Engineer: The target is large ribosomal subunit protein bL21 from the Microgenomates group, possibly just one domain of it: MKYAIIATSGTQYKIEENQIITVDKLEGEKDSTGKITSILLVVDDDKIEIGNPTVKNATVEYQIINQYQGDKVRVSKFKAKSRYRKTMGFRAQLTDIKIIKINL

The starting nanobody, numbered sequentially, is: EVQLAESGGGLVEPGGSLRLSCAASGRTDSIFSMGWGRQAPGKQRELVATILNNGRTGYVDSVKGRFTISRDNAKNTVYLQMNSLKPEDTAVYYCNAIFFLTRTRLDDSWGQGTQVTVSS

A model of the two together, with the target as the first chain:
């Protein structure tokens, strides 16, 4: 079984090859491809590679499937002590990506 | 959320051993992995050992063969057995938990840290 933990846009995701996932906005047009290098963990059958802070030479290739706004939601990403505050009625900017390949 | 409490740090001579403990509480059924990171002065925090919810373990090369991570599921506690300690292992050691928010989205928690000092 092969999967990875990636970090993007301040969030972490567990991903597998050929999976479509929804993430916070990534730049790019529909059908374009991209590469994620912030790979925190890769599991590949008998191997576990942990990053310090990222797994060296690991990459994840993806294709952008869709760019859209989410439904109106309350987002609680900021701590109460932060001077940056969420606004009521925020719509997340979202990207659907297909995971093409996890490279070690 | 998941709350973490570390213990077991201290001062030890080179070649010595320490065993760190980390008890998890809160939403422990959502845990994907637990592990240990460390931060030496002037350096970034780095993970050094992890144990997945299926019991598989991973280590960075600098601690392989010297450190062993283990878990007691009944107590929601992970341990880091550190043997053959070297001065370069001196750091604040932090317990880490990675847990699911959704099917694919994760978050993490870090403990407050426990000091390990390897010195003559």
């Amino acid at each position: 079984m092969k999967y990875a933990i990636i970090a993007t846009s301040g969030t972490q995701y567990k991903i597998e090859e050929n999976q479509i996932i929804t993430v916070d906005k990534l730049e790019g047009e529909k059908d374009s491809t991209g590469k994620i290098t912030s790979i925190l963990l890769v599991v590949d059958d008998d191997k576990i590679e942990i990053g310090n802070p990222t797994v060296k030479n690991a990459t994840v290739e993806y294709q952008i499937i869709n760019q859209y706004q989410g439904d109106k939601v309350r987002v609680s990403k900021f701590k109460a002590k932060s001077r940056y505050r969420k606004t009521m009625g925020f719509r997340a900017q979202l990207t659907d990506i297909k995971i093409i390949k996890i490279n070690l | 959320e998941v709350q973490l409490a570390e213990s077991g740090g201290g001062l030890v001579e080179p070649g010595g051993s320490l065993r760190l403990s980390c008890a998890a509480s809160g939403r422990t059924d959502s845990i994907f992995s637990m592990g240990w990171g460390r931060q030496a002065p002037g350096k970034q925090r780095e993970l050094v050992a992890t144990i997945l919810n299926n019991g598989r373990t991973g280590y960075v090369d600098s601690v392989k063969g010297r450190f062993t991570i283990s878990r007691d599921n009944a107590k929601n506690t992970v341990y880091l057995q550190m043997n053959s300690l070297k001065p370069e292992d001196t750091a604040v050691y932090y317990c880490n938990a990675i847990f699911f928010l959704t099917r694919t989205r994760l978050d993490d928690s870090w403990g407050q840290g426990t000091q390990v000092t390897v010195s003559s």

Analyst: All structures and outcomes here are computed predictions, judged at the interface, rather than measurements.

Engineer: The first round makes Phe32Tyr, Arg56Val, Ile98Gln and Asp108Ser in the binder. What do the old residues touch?

Analyst: Phe32 in CDR1 rests on target Tyr3, Ile5, Lys14 and Leu41, while Arg56 in CDR2 skims Val43 and Asp45 through Ile48. In CDR3, Ile98 grazes target Gln12 and Asp108 hydrogen-bonds to it. The variant ranks far lower, with no reliable placement on the target and no way to single out a cause.

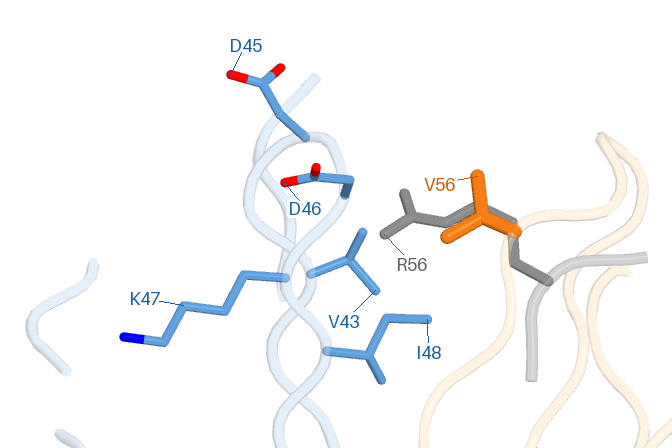
Arg56Val beside target Val43 and Asp45 through Ile48, with the old side chain gray, the new one orange and target residues blue. In every panel, a dashed line is a polar contact in that particular model; only those that persist from model to model count as bonds in the text.

Engineer: What about Phe32Tyr with Thr57Asn, Tyr59Phe and Asp108Tyr?

Analyst: Phe32 and Asp108 have those same partners, and CDR2 residues Thr57 and Tyr59 brush target Ile48 and Ile50, respectively. This also ranks far lower, and its pose is uncertain. A hydroxyl at 32 may suit that largely hydrophobic patch poorly, though both rounds also remove Asp108.

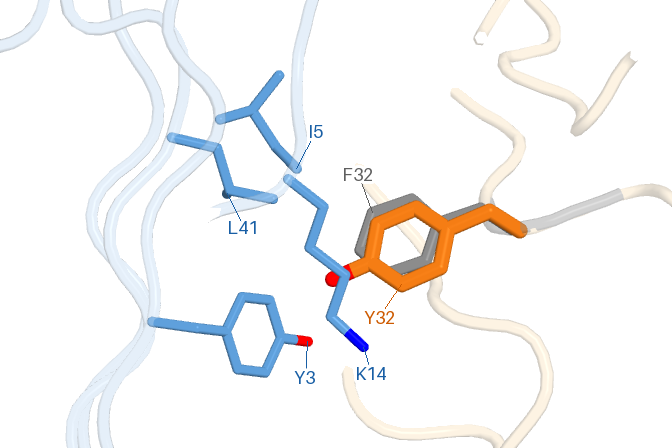
Phe32Tyr overlaid on the earlier pose, near target Tyr3, Ile5, Lys14 and Leu41.

Engineer: How do Tyr59Leu and Leu106Arg fare?

Analyst: Tyr59 lies at the fringe, whereas Leu106 in CDR3 nestles against target Ile5, Gln12 and Lys14 and hydrogen-bonds to Gln12, backbone to backbone. The pair ranks far below the working design, without a dependable pose. A positive charge between Ile5 and Lys14 could be costly, but Tyr59Leu may contribute too.

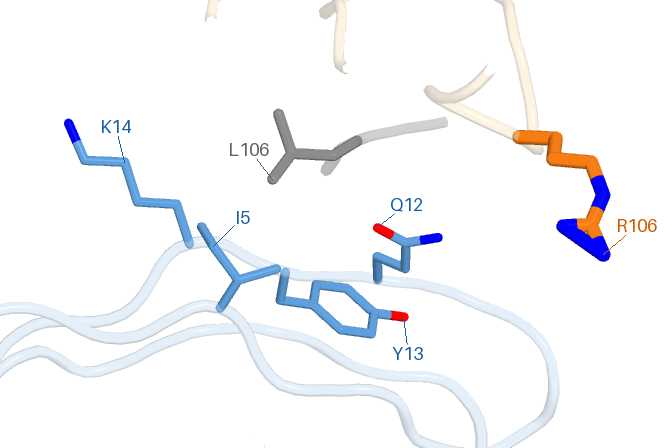
Leu106Arg overlaid on the earlier pose, with target Ile5, Gln12, Tyr13 and Lys14.

Engineer: And Arg56Asn, Thr57Ala, Gly58Tyr and Leu106Trp?

Analyst: The three CDR2 residues all lightly touch target Ile48, with Gly58 also near Ile50, and Leu106 occupies its spot by Ile5. The result ranks far lower and has no convincing placement. Bulky rings replacing glycine and leucine might crowd the interface.

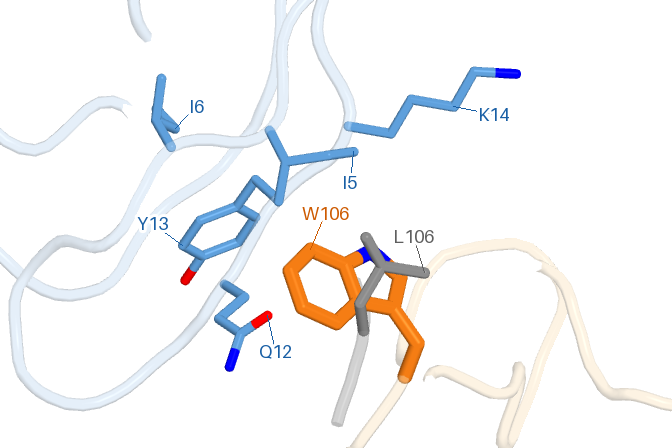
Leu106Trp superimposed on the earlier pose, among target Ile5, Ile6, Gln12, Tyr13 and Lys14.

Engineer: Next come Thr50Ala, Thr57Ser, Gly58Glu and Thr104Val.

Analyst: Binder Thr50 in CDR2 leans on target Ile50, with Thr57 and Gly58 marginal contacts nearby. Thr104 in CDR3 forms a backbone hydrogen bond with the backbone of target Lys14. Together the substitutions rank far lower, leaving the pose unresolved. Trimming Thr50 and putting a charge near the target's isoleucines could both weaken hydrophobic packing.

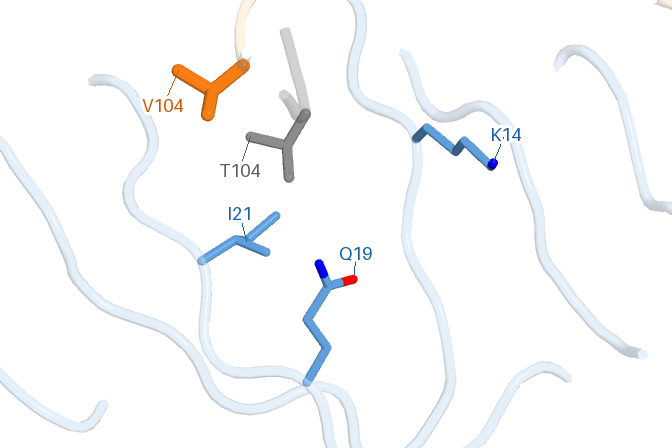
Thr104Val laid onto the earlier pose, beside target Lys14, Gln19 and Ile21.

Engineer: What happens with Leu52Val, Tyr59Glu, Phe100Leu and Leu106Val?

Analyst: Leu52 in CDR2 contacts target Ile48, Tyr59 grazes Ile50, and CDR3's Phe100 and Leu106 both lie against Lys14. The variant ranks far lower, with no trustworthy pose. Every side chain gets smaller, so lost packing is a plausible cause.

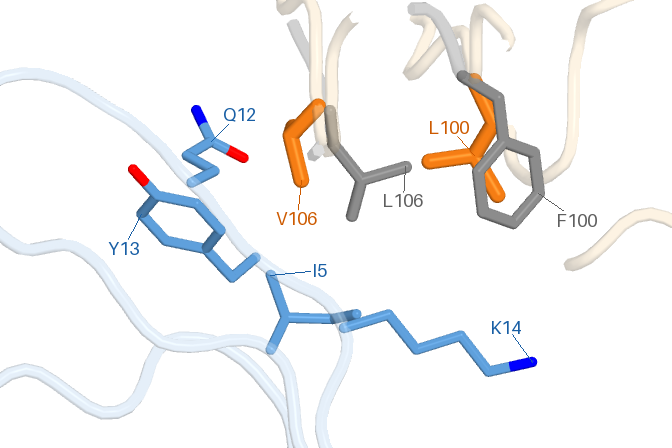
Leu106Val and Phe100Leu overlaid on the earlier pose, with target Ile5, Gln12, Tyr13 and Lys14.

Engineer: What does Arg105Tyr do alone?

Analyst: Arg105 in CDR3 lies along target Thr11 and Tyr13. Replacing it ranks far lower, and the binder is no longer placed with confidence. The position may need a flexible chain, a positive charge or both, and tyrosine offers neither.

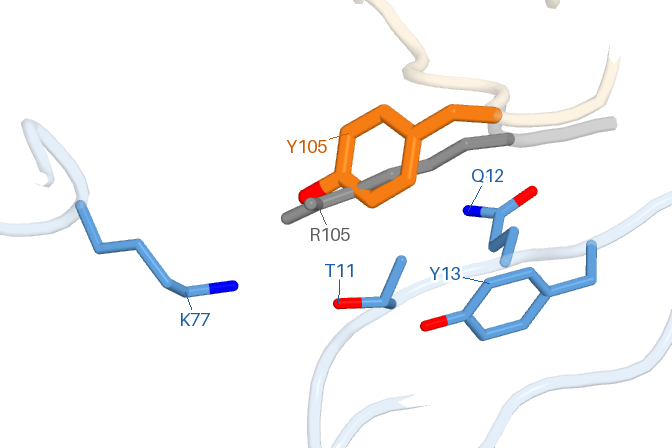
Arg105Tyr superimposed on the earlier pose, near target Thr11, Gln12, Tyr13 and Lys77.

Engineer: How about Thr57Met, Gly58His, Thr104Asp and Arg105Trp?

Analyst: Thr57 and Gly58 skim target Ile48, while Thr104 and Arg105 follow the target strand from Thr11 to Lys14. This set ranks far lower as well, its placement uncertain. That fits an aromatic ring being unwelcome at 105, though the other substitutions cloud the comparison.

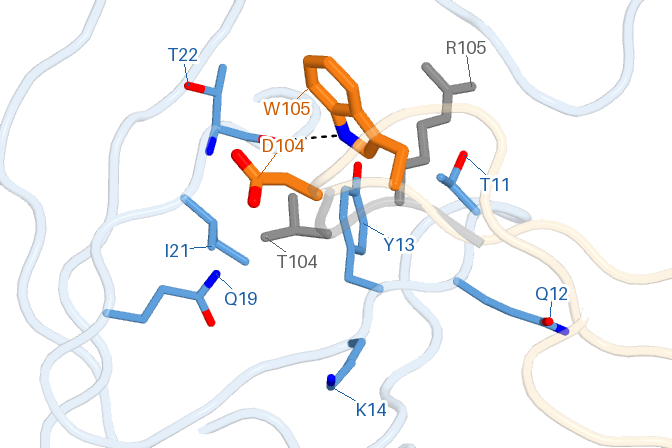
Arg105Trp and Thr104Asp with target Thr11 through Lys14, Gln19, Ile21 and Thr22.

Engineer: And Ile98Ser paired with Leu106Trp?

Analyst: Ile98 only brushes target Gln12, while Leu106 touches Ile5, Gln12 and Lys14. Again the variant ranks far lower and lacks a reliable pose. Arginine, tryptophan and valine at 106 all accompany large drops, suggesting a close fit for leucine, although none appears alone.

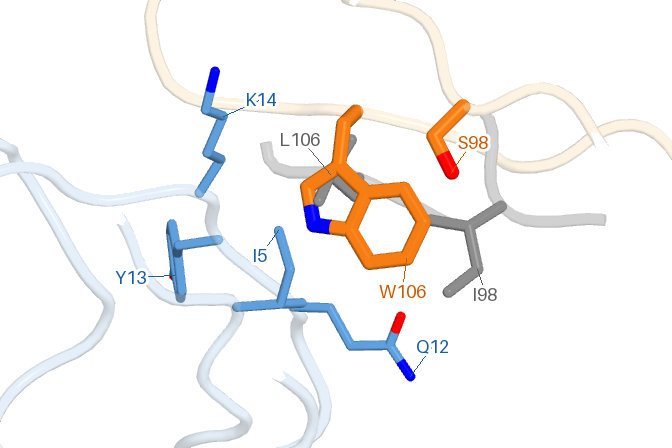
Leu106Trp and Ile98Ser near target Ile5, Gln12, Tyr13 and Lys14.

Engineer: What about just Phe100Met?

Analyst: Phe100 rests its ring on target Lys14. Methionine ranks far lower, with no credible pose. An aromatic face can support lysine's hydrocarbon chain and attract its charge, so hydrophobicity alone may be insufficient here.

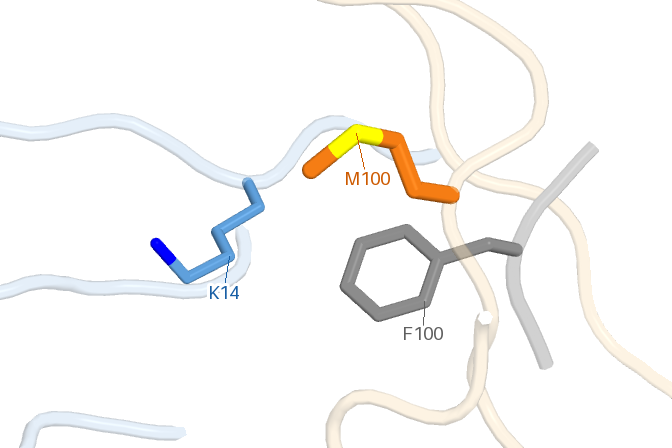
Phe100Met beside target Lys14.

Engineer: How does Leu52Asn fare?

Analyst: Binder Leu52 sits against target Ile48. The substitution ranks far below the working design, and the pose becomes doubtful. A small polar amide probably covers that hydrophobic surface poorly.

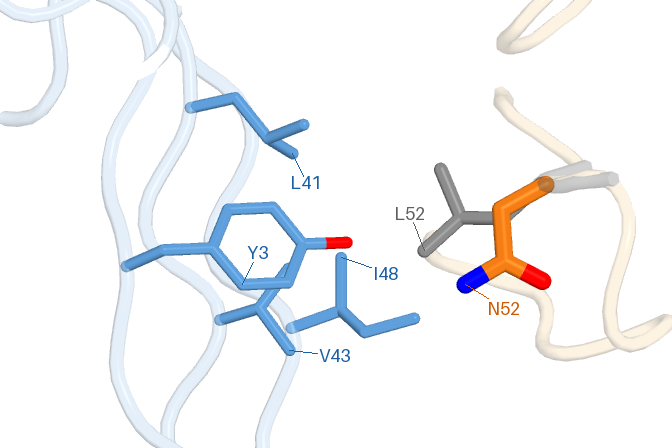
Leu52Asn overlaid on the earlier pose, with target Tyr3, Leu41, Val43 and Ile48.

Engineer: And Thr104Ser by itself?

Analyst: Thr104 pairs with target Lys14 through the backbone. Serine ranks plainly lower, although that hydrogen bond survives. In the binder's framework, Leu47 gains contact with target Ile50 and Glu46 stops packing against target Asn52. These shifts don't clearly explain the drop.

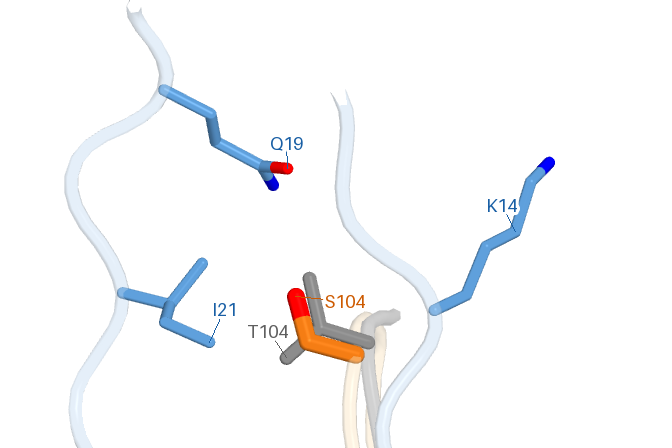
Thr104Ser near target Lys14, Gln19 and Ile21.

Engineer: What comes of Tyr59Asn?

Analyst: Tyr59 makes only glancing contact with target Ile50. Asparagine there ranks far lower, with no dependable placement. So light a contact doesn't account for that; perhaps the tyrosine supports the nanobody's own structure.

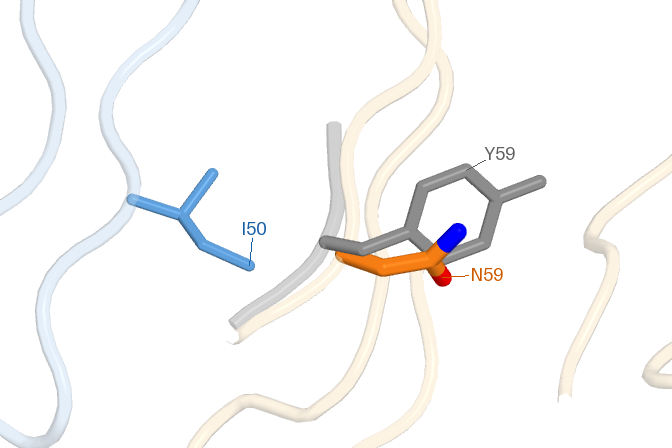
Tyr59Asn laid onto the earlier pose, beside target Ile50.

Engineer: Now take Arg105Lys with Asp108Glu.

Analyst: Arg105 lies on target Thr11 and Tyr13, and Asp108 hydrogen-bonds to Gln12. The pair ranks higher and becomes the working design. Lys105 keeps both partners, while Glu108 only grazes Gln12. Lysine preserves the flexibility and charge that the aromatic replacements lack, but the contacts don't explain the gain, and neither substitution can be credited alone.

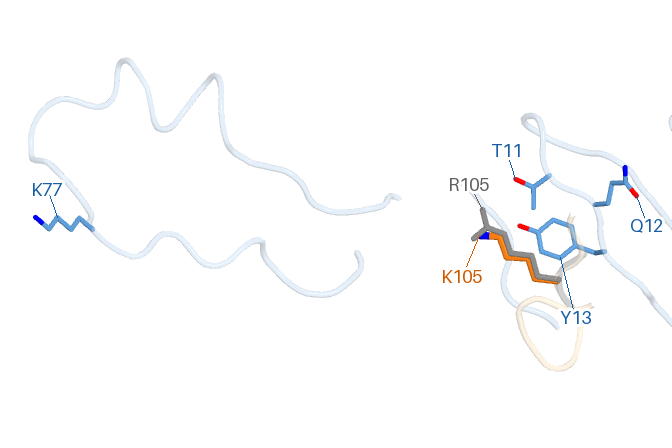
Arg105Lys with target Thr11, Gln12, Tyr13 and Lys77.

Engineer: On that background, what does Phe100Tyr do?

Analyst: Phe100 still rests on target Lys14. Tyrosine ranks higher and is carried forward. It keeps the packing and adds a hydrogen bond to Lys14, which likely helps while retaining the ring that leucine and methionine lack. Elsewhere, binder Leu52 picks up target Val43, and Arg56 settles against Ile48 but loses a hydrogen bond to Asp45's backbone. Binder Leu106 gives up a contact that the preceding design makes with target Tyr13.

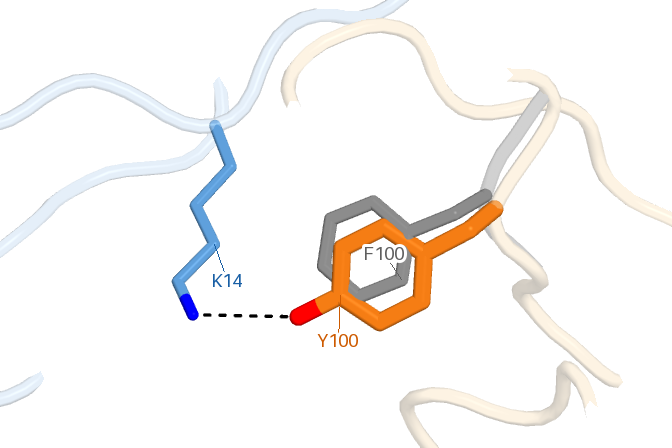
Phe100Tyr beside target Lys14.

Engineer: What about Phe32Leu, Asn53Asp, Arg56Leu and Thr104Ser together?

Analyst: Phe32 covers target Tyr3, Ile5, Lys14 and Leu41, and Asn53 in CDR2 has no steady partner. Arg56 now touches target Ile48 and hydrogen-bonds to the backbones of Asp44 and Lys47, while Thr104 pairs with Lys14. The combination ranks higher, and all four substitutions enter the working design.

Leu32 retains only Ile5, Asp53 remains without a steady partner, and Leu56 rests against Asp46. Ser104 keeps its backbone bond and adds a hydrogen bond to target Gln19. Binder Ile98 gains Ile5, and Leu106 regains Tyr13. Closer seating of CDR3 may outweigh the lost contacts, but no substitution is isolated here. Since Thr104Ser ranks lower alone on the starting design, any benefit from it seems to depend on context.

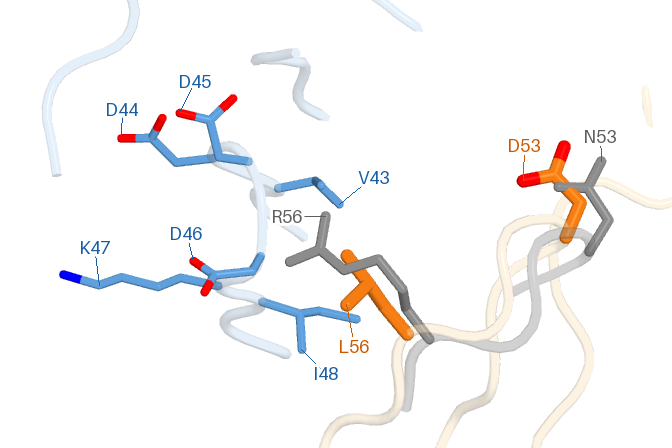
Arg56Leu and Asn53Asp near target Val43 through Ile48.

Engineer: And Leu52His?

Analyst: Binder Leu52 touches target Val43 and Ile48. Histidine ranks about level, so leucine stays. His52 keeps Ile48, trades Val43 for Tyr3 and Leu41, and hydrogen-bonds to Tyr3. Binder Leu32 gains target Lys14, Thr50 gains Ile48 and Ser104 gains Ile21. However, framework Glu46 loses its hydrogen bond to target Asn52, and Val60 loses its packing there. The gains and losses may cancel. Histidine's ring perhaps supplies a reach and surface that asparagine and valine lack.

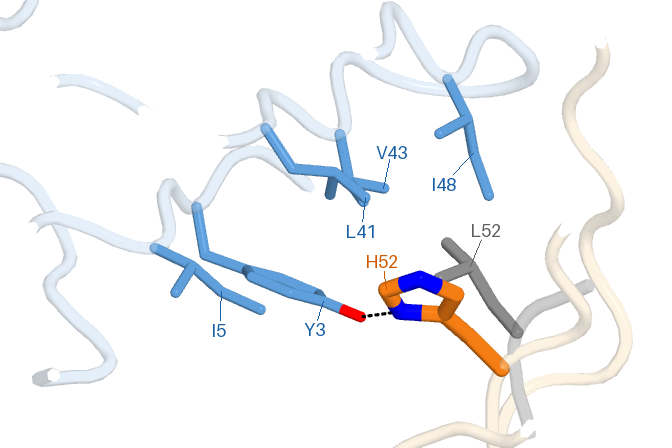
Leu52His among target Tyr3, Ile5, Leu41, Val43 and Ile48.

Engineer: Which design is best overall?

Analyst: The one carrying Phe32Leu, Asn53Asp, Arg56Leu, Phe100Tyr, Thr104Ser, Arg105Lys and Asp108Glu. It ranks far higher than the start, with a confidently predicted interface.

Its sequence is: EVQLAESGGGLVEPGGSLRLSCAASGRTDSILSMGWGRQAPGKQRELVATILDNGLTGYVDSVKGRFTISRDNAKNTVYLQMNSLKPEDTAVYYCNAIFYLTRSKLDESWGQGTQVTVSS

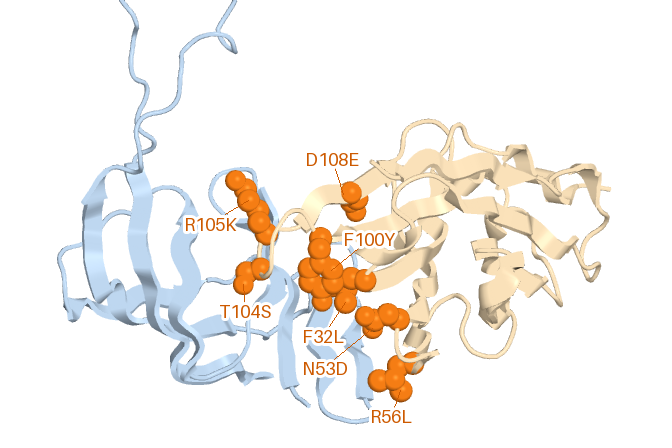
The whole final complex, with the target pale blue, the binder pale orange and side chains that differ from the start as orange spheres.

Engineer: So what does this target want from a binder?

Analyst: The predictions favor a CDR3 laid along the target's Thr11 to Lys14 strand, held by backbone hydrogen bonds from binder positions 104 and 106. They favor leucine at 106, a flexible positive side chain at 105, and an aromatic ring at 100, preferably tyrosine, against Lys14. In the best design, Ser104 also hydrogen-bonds to target Gln19 and Glu108 to Gln12, while Leu32 and Ile98 join Leu106 on Ile5.

At the neighboring hydrophobic patch, they favor leucine or histidine at binder position 52 against target Ile48. Binder Thr50 and Val60 cover target Ile50, and Glu46 hydrogen-bonds to target Asn52.

The clearest things to avoid in the binder are tyrosine at 105, methionine at 100, and asparagine at 52 or 59, each of which alone costs the starting design its predicted pose. Tyrosine at 32 and replacements for Gly58 or Leu106 also look unfavorable, though that evidence comes only from combined substitutions.